# Minibinder designs against an archaeal DUF2299 domain-containing protein

The starting design was an 87-residue helical minibinder whose third and fourth helices lay across the strands and nearby loops of the target, an archaeal DUF2299 domain-containing protein. All structures and binding effects described here were computed, not measured in a laboratory.

Target sequence: MTFCADFYEAVDELSEYVKKRYGLDVKEISRINCNEKTESELRGVIVRGKKPVIFVRAVCDGETCRIGFKFKTSAKKKHEIEELYKEEFGTTLPEFLGYKLFGDLDPVREVAPLCVVEEDLKEVERCFNKLLKILERSKVLVPPKKKVRRLEKALID

Starting design: GVISSEEALARLKAALRAFKEGDPEAMRDFRALLRRIMSDSENDDIRWVASPLMELVEPNQVEPTMALLQIFIDFVEEEVEEERRRQ

Here is the predicted structure of the unmutated complex.
């Protein structure tokens, strides 16, 4: 329960980082708070200008929290993202967990990189940084203006 | 048949009004509209956004649905403007 609350606090910090770093709007759709009896949930959307570009879902079921980022892309970029995910995480994208977060994904045009974390906020920070790295390297997230700044430690800690 | 981005926009705005007025059919009508847009819009991005919105619409969850609907309206308004500029 404490980890669940800390996880969503980290997600909120990630949301603020995304707004500031990339000049994107991040809109919360719905939230079910941490609860001993039921699964928590956050649903959101990242918007570029007026265009929804990434759908976000986070779920905690007590000991395990998950967050995924679903977006449409080209087949070529999807393949690139899958390879980058394997490079950063050492495993392939877990298709079953993506299905649990978002239902059926278009196998050609959609991809949903995700984090699965358990009871360790340092693991959360590491996972979020890996996801951001993948999204930046694949150009899914691009700063609106170039500034010579180092990445701030804005997520956790 | 085909639904233009302009017609989709008009119908989305009508759906929002129906929610605001407490129309008991607003949710059913909105879901039907999303299905129509997914099937009949020629704008690929509008079709793509409509699909996850259908999955996010929760029966008896009017406030989250209106938030989603407003996001979609804003997007489709920009798409209509973009399409007009290309003419």
């Amino acid at each position: 329960m404490t980890f669940c609350a800390d996880f969503y606090e980290a997600v909120d910090e990630l949301s603020e980082y995304v707004k500031k770093r990339y000049g994107l709007d991040v809109k919360e759709i719905s939230r079910i708070n941490c609860n001993e009896k039921t699964e928590s949930e956050l649903r959101g959307v990242i918007v570029r200008g007026k265009k929804p570009v990434i759908f976000v879902r986070a779920v905690c079921d007590g000991e395990t929290c998950r967050i995924g980022f679903k977006f449409k892309t080209s087949a070529k970029k999807k393949h690139e993202i899958e390879e980058l995910y394997k490079e950063e995480f050492g495993t392939t994208l877990p298709e079953f967990l993506g299905y649990k977060l978002f239902g059926d994904l278009d196998p050609v045009r959609e991809v949903a990189p995700l984090c699965v974390v358990e009871e360790d906020l340092k693991e959360v920070e590491r996972c979020f940084n890996k996801l951001l790295k993948i999204l930046e390297r694949s150009k899914v997230l691009v700063p609106p203006k170039k500034k010579v700044r180092r990445l701030e430690k804005a997520l956790i800690d | 048949g085909v639904i233009s981005s302009e017609e989709a926009l008009a119908r989305l705005k009508a759906a929002l009004r129906a929610f605001k007025e407490g129309d008991p059919e607003a949710m059913r009508d909105f879901r039907a509209l999303l299905r129509r847009i997914m099937s009949d819009s020629e704008n690929d991005d509008i079709r793509w956004v409509a699909s996850p919105l259908m999955e996010l619409v929760e029966p008896n969850q009017v406030e989250p649905t209106m938030a989603l609907l407003q996001i979609f309206i804003d997007f489709v308004e920009e798409e209509v403007e973009e399409e007009r500029r290309r003419q």

On binder helix 3, Asp44 formed salt bridges with target Lys72 and Arg109, and Asp45 with Lys51 and Lys72. Binder Trp48 lay against target Val53, Phe55, Phe71 and Lys72 and hydrogen-bonded to Glu110. Further along, binder Val49 met target Pro52, and binder Pro52 met target Phe55. Helix 4 reached from target Ser30 to the Lys50 loop.

Each design made replacements in the template, the best binder up to that point, and was compared with it. The starting design was the first template.

## Glutamate 55 to asparagine, leucine 56 to tryptophan, phenylalanine 75 to proline

The calculation strongly disfavored these replacements. On helix 3, Trp56 kept leucine's contacts with target Arg43 and Phe55 and added Ile29, Val56 and Phe102, while Asn55 touched target Gly103. On helix 4, however, Phe75 had covered target Lys50, Lys51 and Pro52, and proline reached only Pro52. Binder Asp45, Val49 and Pro64 also lost packing. Proline lacks a backbone hydrogen-bond donor and may have disturbed the helix.

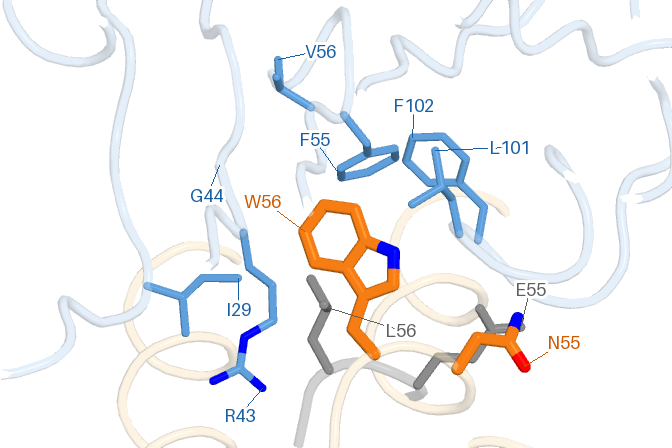
Leucine 56 to tryptophan and glutamate 55 to asparagine near target Arg43, Phe55 and Phe102, with old side chains gray, new ones orange and target residues blue. Only one of the repeated predictions is pictured each time, with dashes for its possible hydrogen bonds; the text goes by what most predictions agree on, which may be fewer bonds.

## Valine 49 to glycine, isoleucine 71 to leucine

This pair brought a large predicted loss, and the binder could not be placed reliably. Val49 had rested on target Pro52, and Ile71 on target Lys27. Glycine removed a hydrophobic side chain and tends to loosen helices, making it a likelier cause than the conservative leucine.

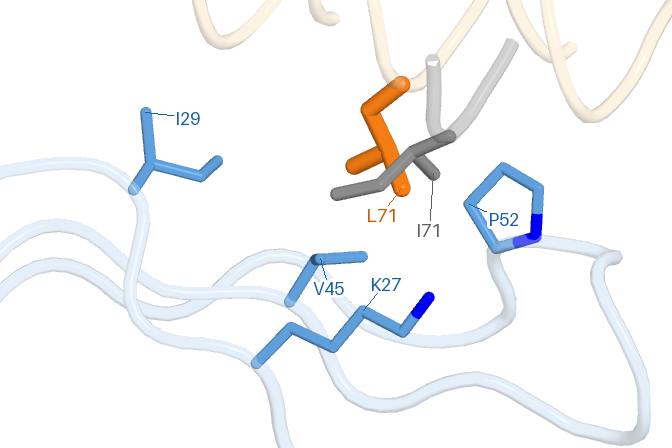
Isoleucine 71 to leucine near target Lys27, Ile29 and Val45.

## Tryptophan 48 to arginine, valine 49 to isoleucine, glutamate 78 to serine

The predicted effect was strongly negative, with no dependable binding position. Arginine replaced a broad aromatic ring with a positive charge near target Lys72, plausibly sacrificing packing and adding repulsion. Isoleucine enlarged the side chain facing target Pro52, and serine shortened the one that had hydrogen-bonded to the target's Lys50 backbone.

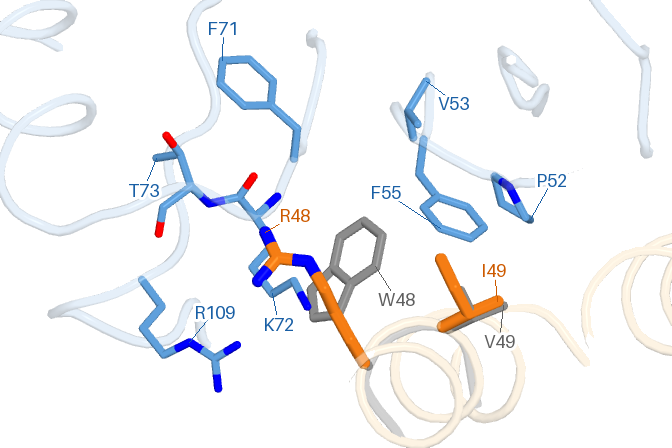
Tryptophan 48 to arginine and valine 49 to isoleucine, overlaid on the template's pose, near target Pro52, Phe55 and Lys72.

## Leucine 56 to lysine, aspartate 74 to glutamate, phenylalanine 75 to glutamine

In silico, this design fell far short of the template, and its placement was uncertain. Leu56 and Phe75 had both supplied nonpolar packing, which polar replacements would probably weaken. Lysine could also have been repelled by target Arg43. Asp74 had only grazed target Lys50.

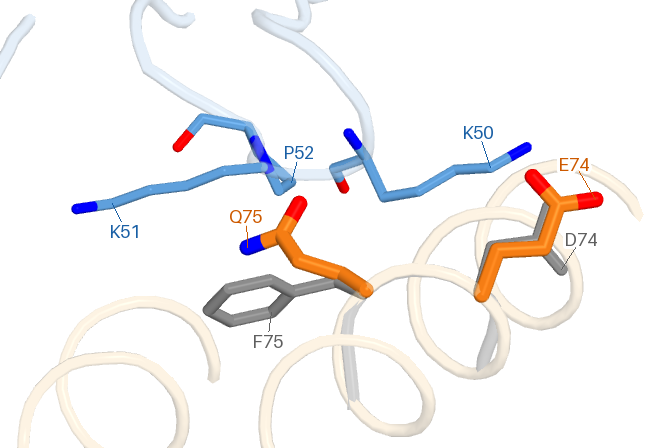
Phenylalanine 75 to glutamine and aspartate 74 to glutamate, overlaid on the template's pose, near target Lys50, Lys51 and Pro52.

## Aspartate 45 to tyrosine, phenylalanine 75 to glutamate

A large loss was predicted, and no convincing complex emerged. Tyrosine lacked the charge that had paired Asp45 with target Lys51 and Lys72. Glutamate suited the nearby target lysines in charge, but presumably could not cover their hydrocarbon stems and Pro52 as the Phe75 ring had.

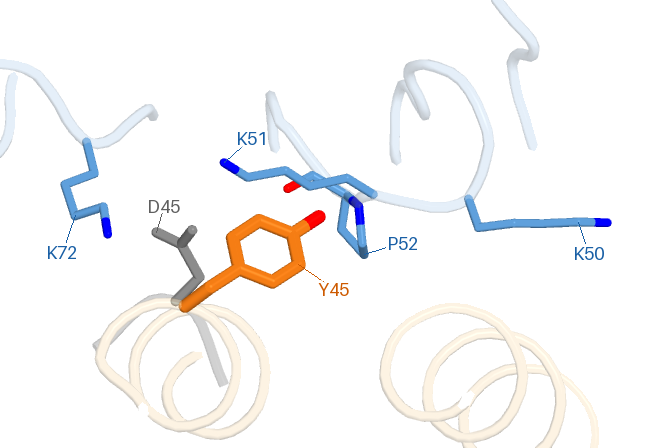
Aspartate 45 to tyrosine, overlaid on the template's pose, near target Lys51 and Lys72.

## Aspartate 44 to tryptophan, valine 49 to alanine, isoleucine 71 to leucine

These replacements were heavily disfavored by the calculation, which left the binding position unresolved. Tryptophan could not reproduce Asp44's salt bridges to target Lys72 and Arg109, and alanine offered less surface to target Pro52. Leu71 again came with a smaller residue 49, so its own effect remained unknown.

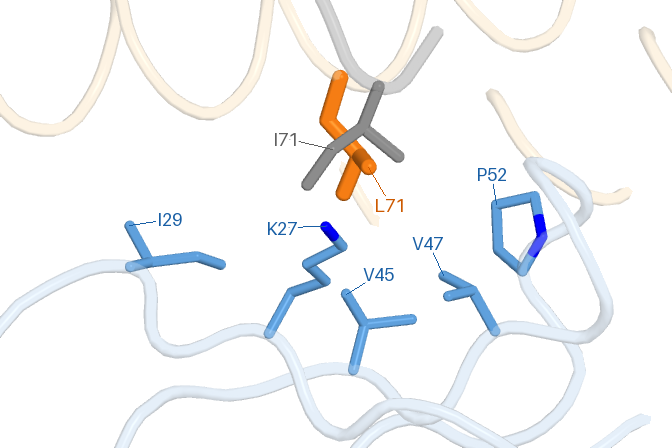
Isoleucine 71 to leucine near target Lys27, Ile29 and Val47.

## Valine 49 to histidine, phenylalanine 75 to glutamate

The design underperformed badly in silico and had no well-defined placement. Both original side chains had packed against target Pro52. Making both polar probably deprived that proline ring of its nonpolar cover.

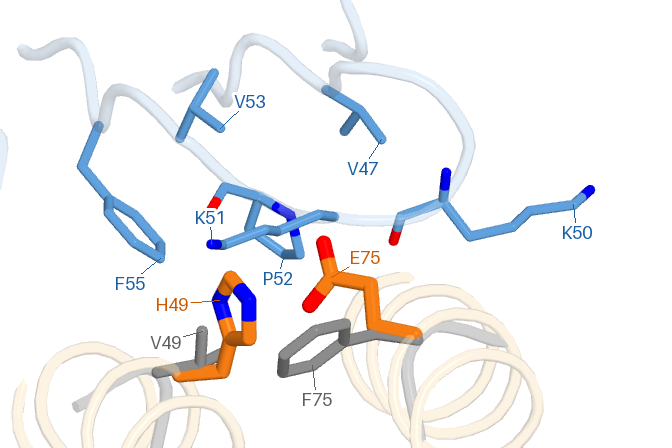
Phenylalanine 75 to glutamate and valine 49 to histidine, overlaid on the template's pose, near target Lys50, Lys51 and Pro52.

## Glutamate 58 to tryptophan, aspartate 74 to glutamine, glutamate 78 to threonine

Here the predicted effect was sharply negative, and the modelled arrangement was unreliable. Glu58 had brushed target Arg43, Asp74 had brushed Lys50, and Glu78 had engaged Lys50 more fully. Removing these acids may have weakened attraction to the target's basic surface.

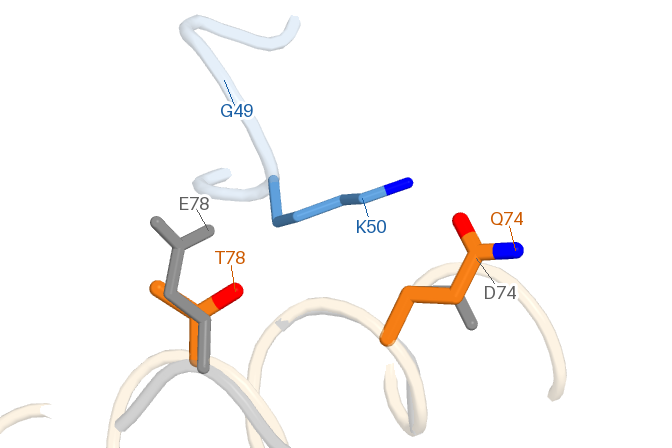
Glutamate 78 to threonine and aspartate 74 to glutamine, overlaid on the template's pose, near target Gly49 and Lys50.

## Proline 64 to methionine, leucine 68 to methionine

Together, these helix 4 replacements gave a large predicted loss. Met64 kept proline's contact with target Ser30 and added Ile29, while Met68 touched Ile29 as leucine had. The contacts did not explain the result.

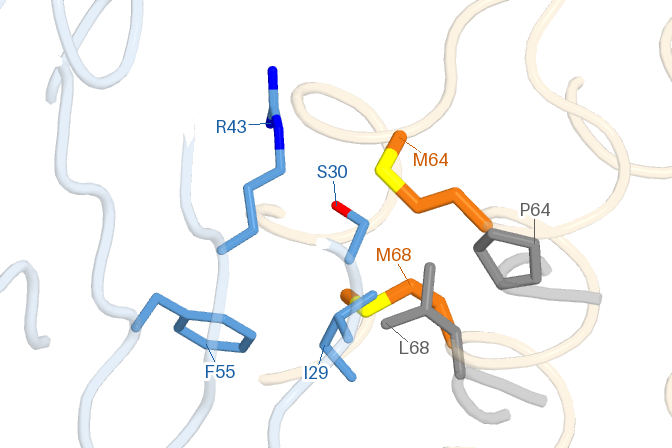
Proline 64 to methionine and leucine 68 to methionine near target Ile29 and Ser30.

## Lysine 20 to glutamate, arginine 28 to glutamate, glutamate 58 to arginine

The calculation strongly disfavored these charge reversals. Positions 20 and 28, on helices 1 and 2, had no lasting target contact before or after. Arg58 gained a salt bridge to target Glu41 but sat near target Arg43 and Arg57, where repulsion may have outweighed that gain. Binder Asp44 also lost its bridge to target Arg109.

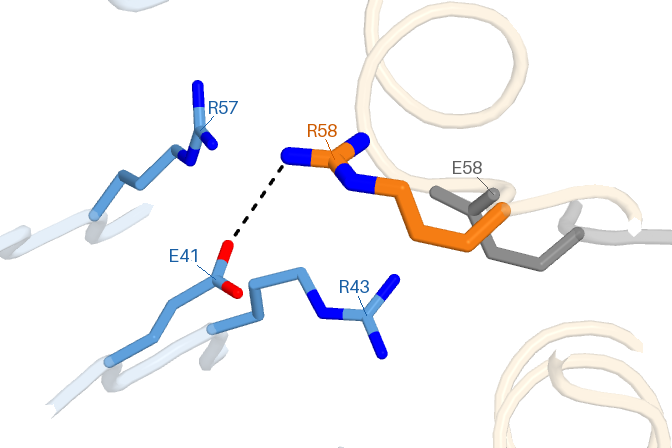
Glutamate 58 to arginine near target Glu41, Arg43 and Arg57.

## Leucine 56 to phenylalanine, alanine 67 to threonine

This pair gave a predicted gain and became the template. Phe56 retained leucine's packing on target Arg43 and Phe55, reached target Val56 and Phe102, and made a backbone hydrogen bond to Arg43. On helix 4, Thr67 touched target Ile29, which alanine had not steadily reached. Both plausibly filled spare space, though neither was tested alone. Trp56 had made similar contacts earlier, so its accompanying replacements may have accounted for that design's loss.

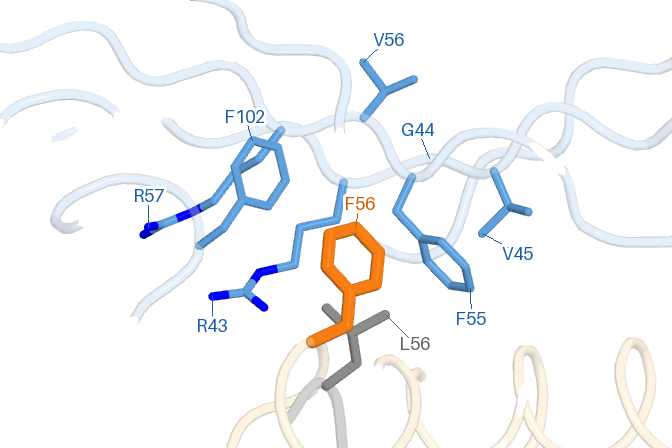
Leucine 56 to phenylalanine near target Arg43, Phe55, Val56 and Phe102.

## Proline 59 to glutamate, threonine 65 to isoleucine, phenylalanine 75 to tyrosine

The design outperformed the template in silico and took its place, keeping Phe56 and Thr67. Pro59 had made no steady contact, whereas Glu59 formed a salt bridge with target Arg43, as binder Glu55 now did too. Tyr75 preserved the aromatic cover on target Lys50, Lys51 and Pro52, and Ile65 stayed off the interface.

Binder Leu68 gained packing on target Phe55, while Phe56 lost its backbone hydrogen bond and its contacts with target Phe55 and Val56. Better charge pairing at Arg43 was a plausible, but not isolated, source of the gain.

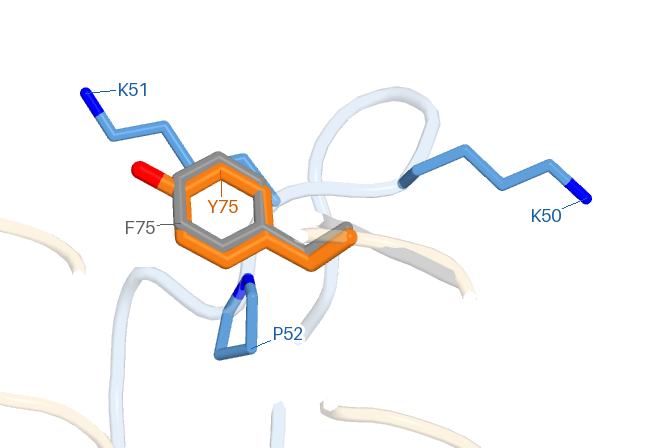
Phenylalanine 75 to tyrosine near target Lys50, Lys51 and Pro52.

## Aspartate 45 to methionine, tryptophan 48 to asparagine, proline 64 to tryptophan

A steep loss was predicted, with no trustworthy placement on the target. Methionine removed the charge facing target Lys51 and Lys72, and asparagine was probably too small and polar to substitute for Trp48. Tryptophan also added bulk where Pro64 had met target Ser30.

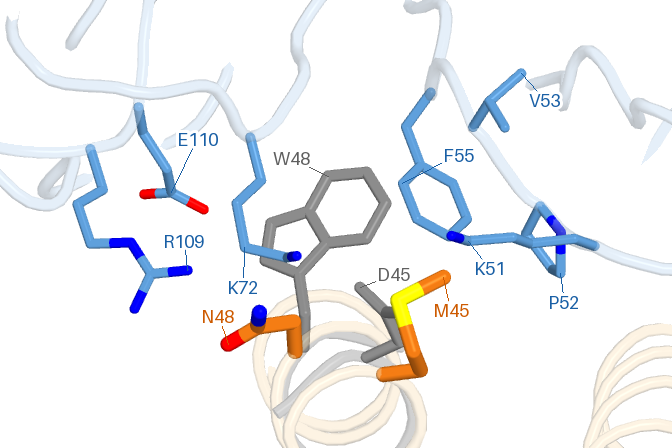
Tryptophan 48 to asparagine and aspartate 45 to methionine, overlaid on the template's pose, near target Lys51, Phe55 and Lys72.

## Tryptophan 48 to isoleucine, proline 64 to serine, glutamate 78 to aspartate

The predicted effect was markedly negative. Ile48 touched only target Lys72, losing tryptophan's packing on Val53, Phe55 and Phe71 and its hydrogen bond to Glu110. Ser64 only skimmed target Ser30 and Ile29. Asp78 gained a salt bridge to target Lys50, apparently too little to compensate. Hydrophobicity alone seemed insufficient at position 48.

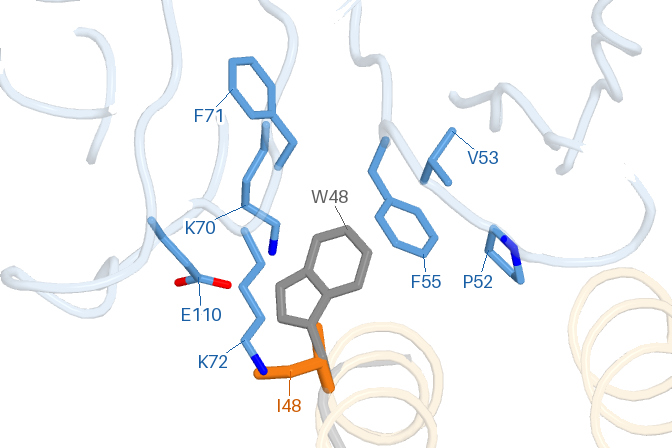
Tryptophan 48 to isoleucine near target Val53, Phe55, Phe71, Lys72 and Glu110.

## Methionine 54 to leucine, glutamate 63 to lysine

The predicted effect was essentially neutral, and the template was kept. Neither position, on helices 3 and 4 respectively, steadily touched the target before or after. Binder Glu55 lost its bridge to target Arg43 with no evident cost.

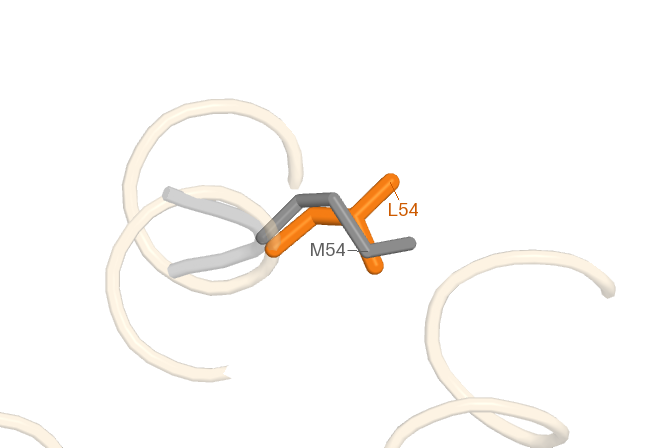
Methionine 54 to leucine, with no target residue close enough to be drawn.

## What the predictions favored on this target

The best design combined leucine 56 to phenylalanine, proline 59 to glutamate, threonine 65 to isoleucine, alanine 67 to threonine and phenylalanine 75 to tyrosine. It far outperformed the starting design in silico, with a confidently modelled interface.

Final design: GVISSEEALARLKAALRAFKEGDPEAMRDFRALLRRIMSDSENDDIRWVASPLMEFVEENQVEPIMTLLQIFIDYVEEEVEEERRRQ

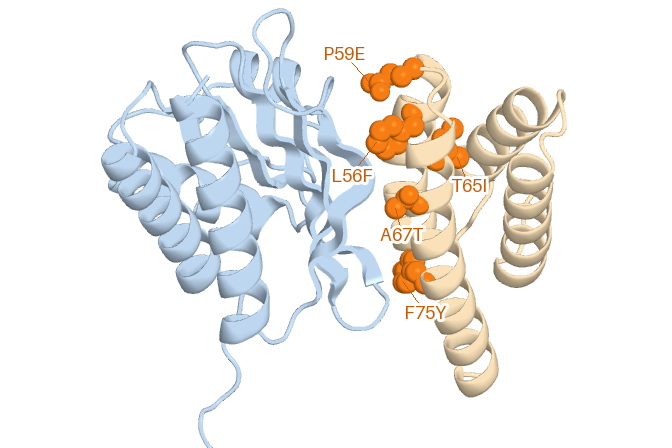
The whole final complex, with the target pale blue, the binder pale orange and side chains that differ from the start as orange spheres.

Because replacements always came in groups, preferences at single positions were inferences. The predictions favored aromatic packing on the target's strands and adjoining loops: tryptophan at binder position 48 against Val53, Phe55 and Phe71, phenylalanine at 56 against Ile29 and Arg43, and tyrosine or phenylalanine at 75 over Lys50, Lys51 and Pro52. Smaller nonpolar binder residues, Val49, Pro52, Pro64, Leu68 and Ile71, completed this surface.

Around it, the predictions favored binder acids facing basic target residues: Asp44 and Asp45 at Lys51, Lys72 and Arg109, Glu59 at Arg43, and Glu78 at Lys50. They disfavored designs that gave up the aromatic rings, removed those acids, altered Val49 or Pro64, put proline at position 75, or placed positive charge beside target Arg43 or Lys72.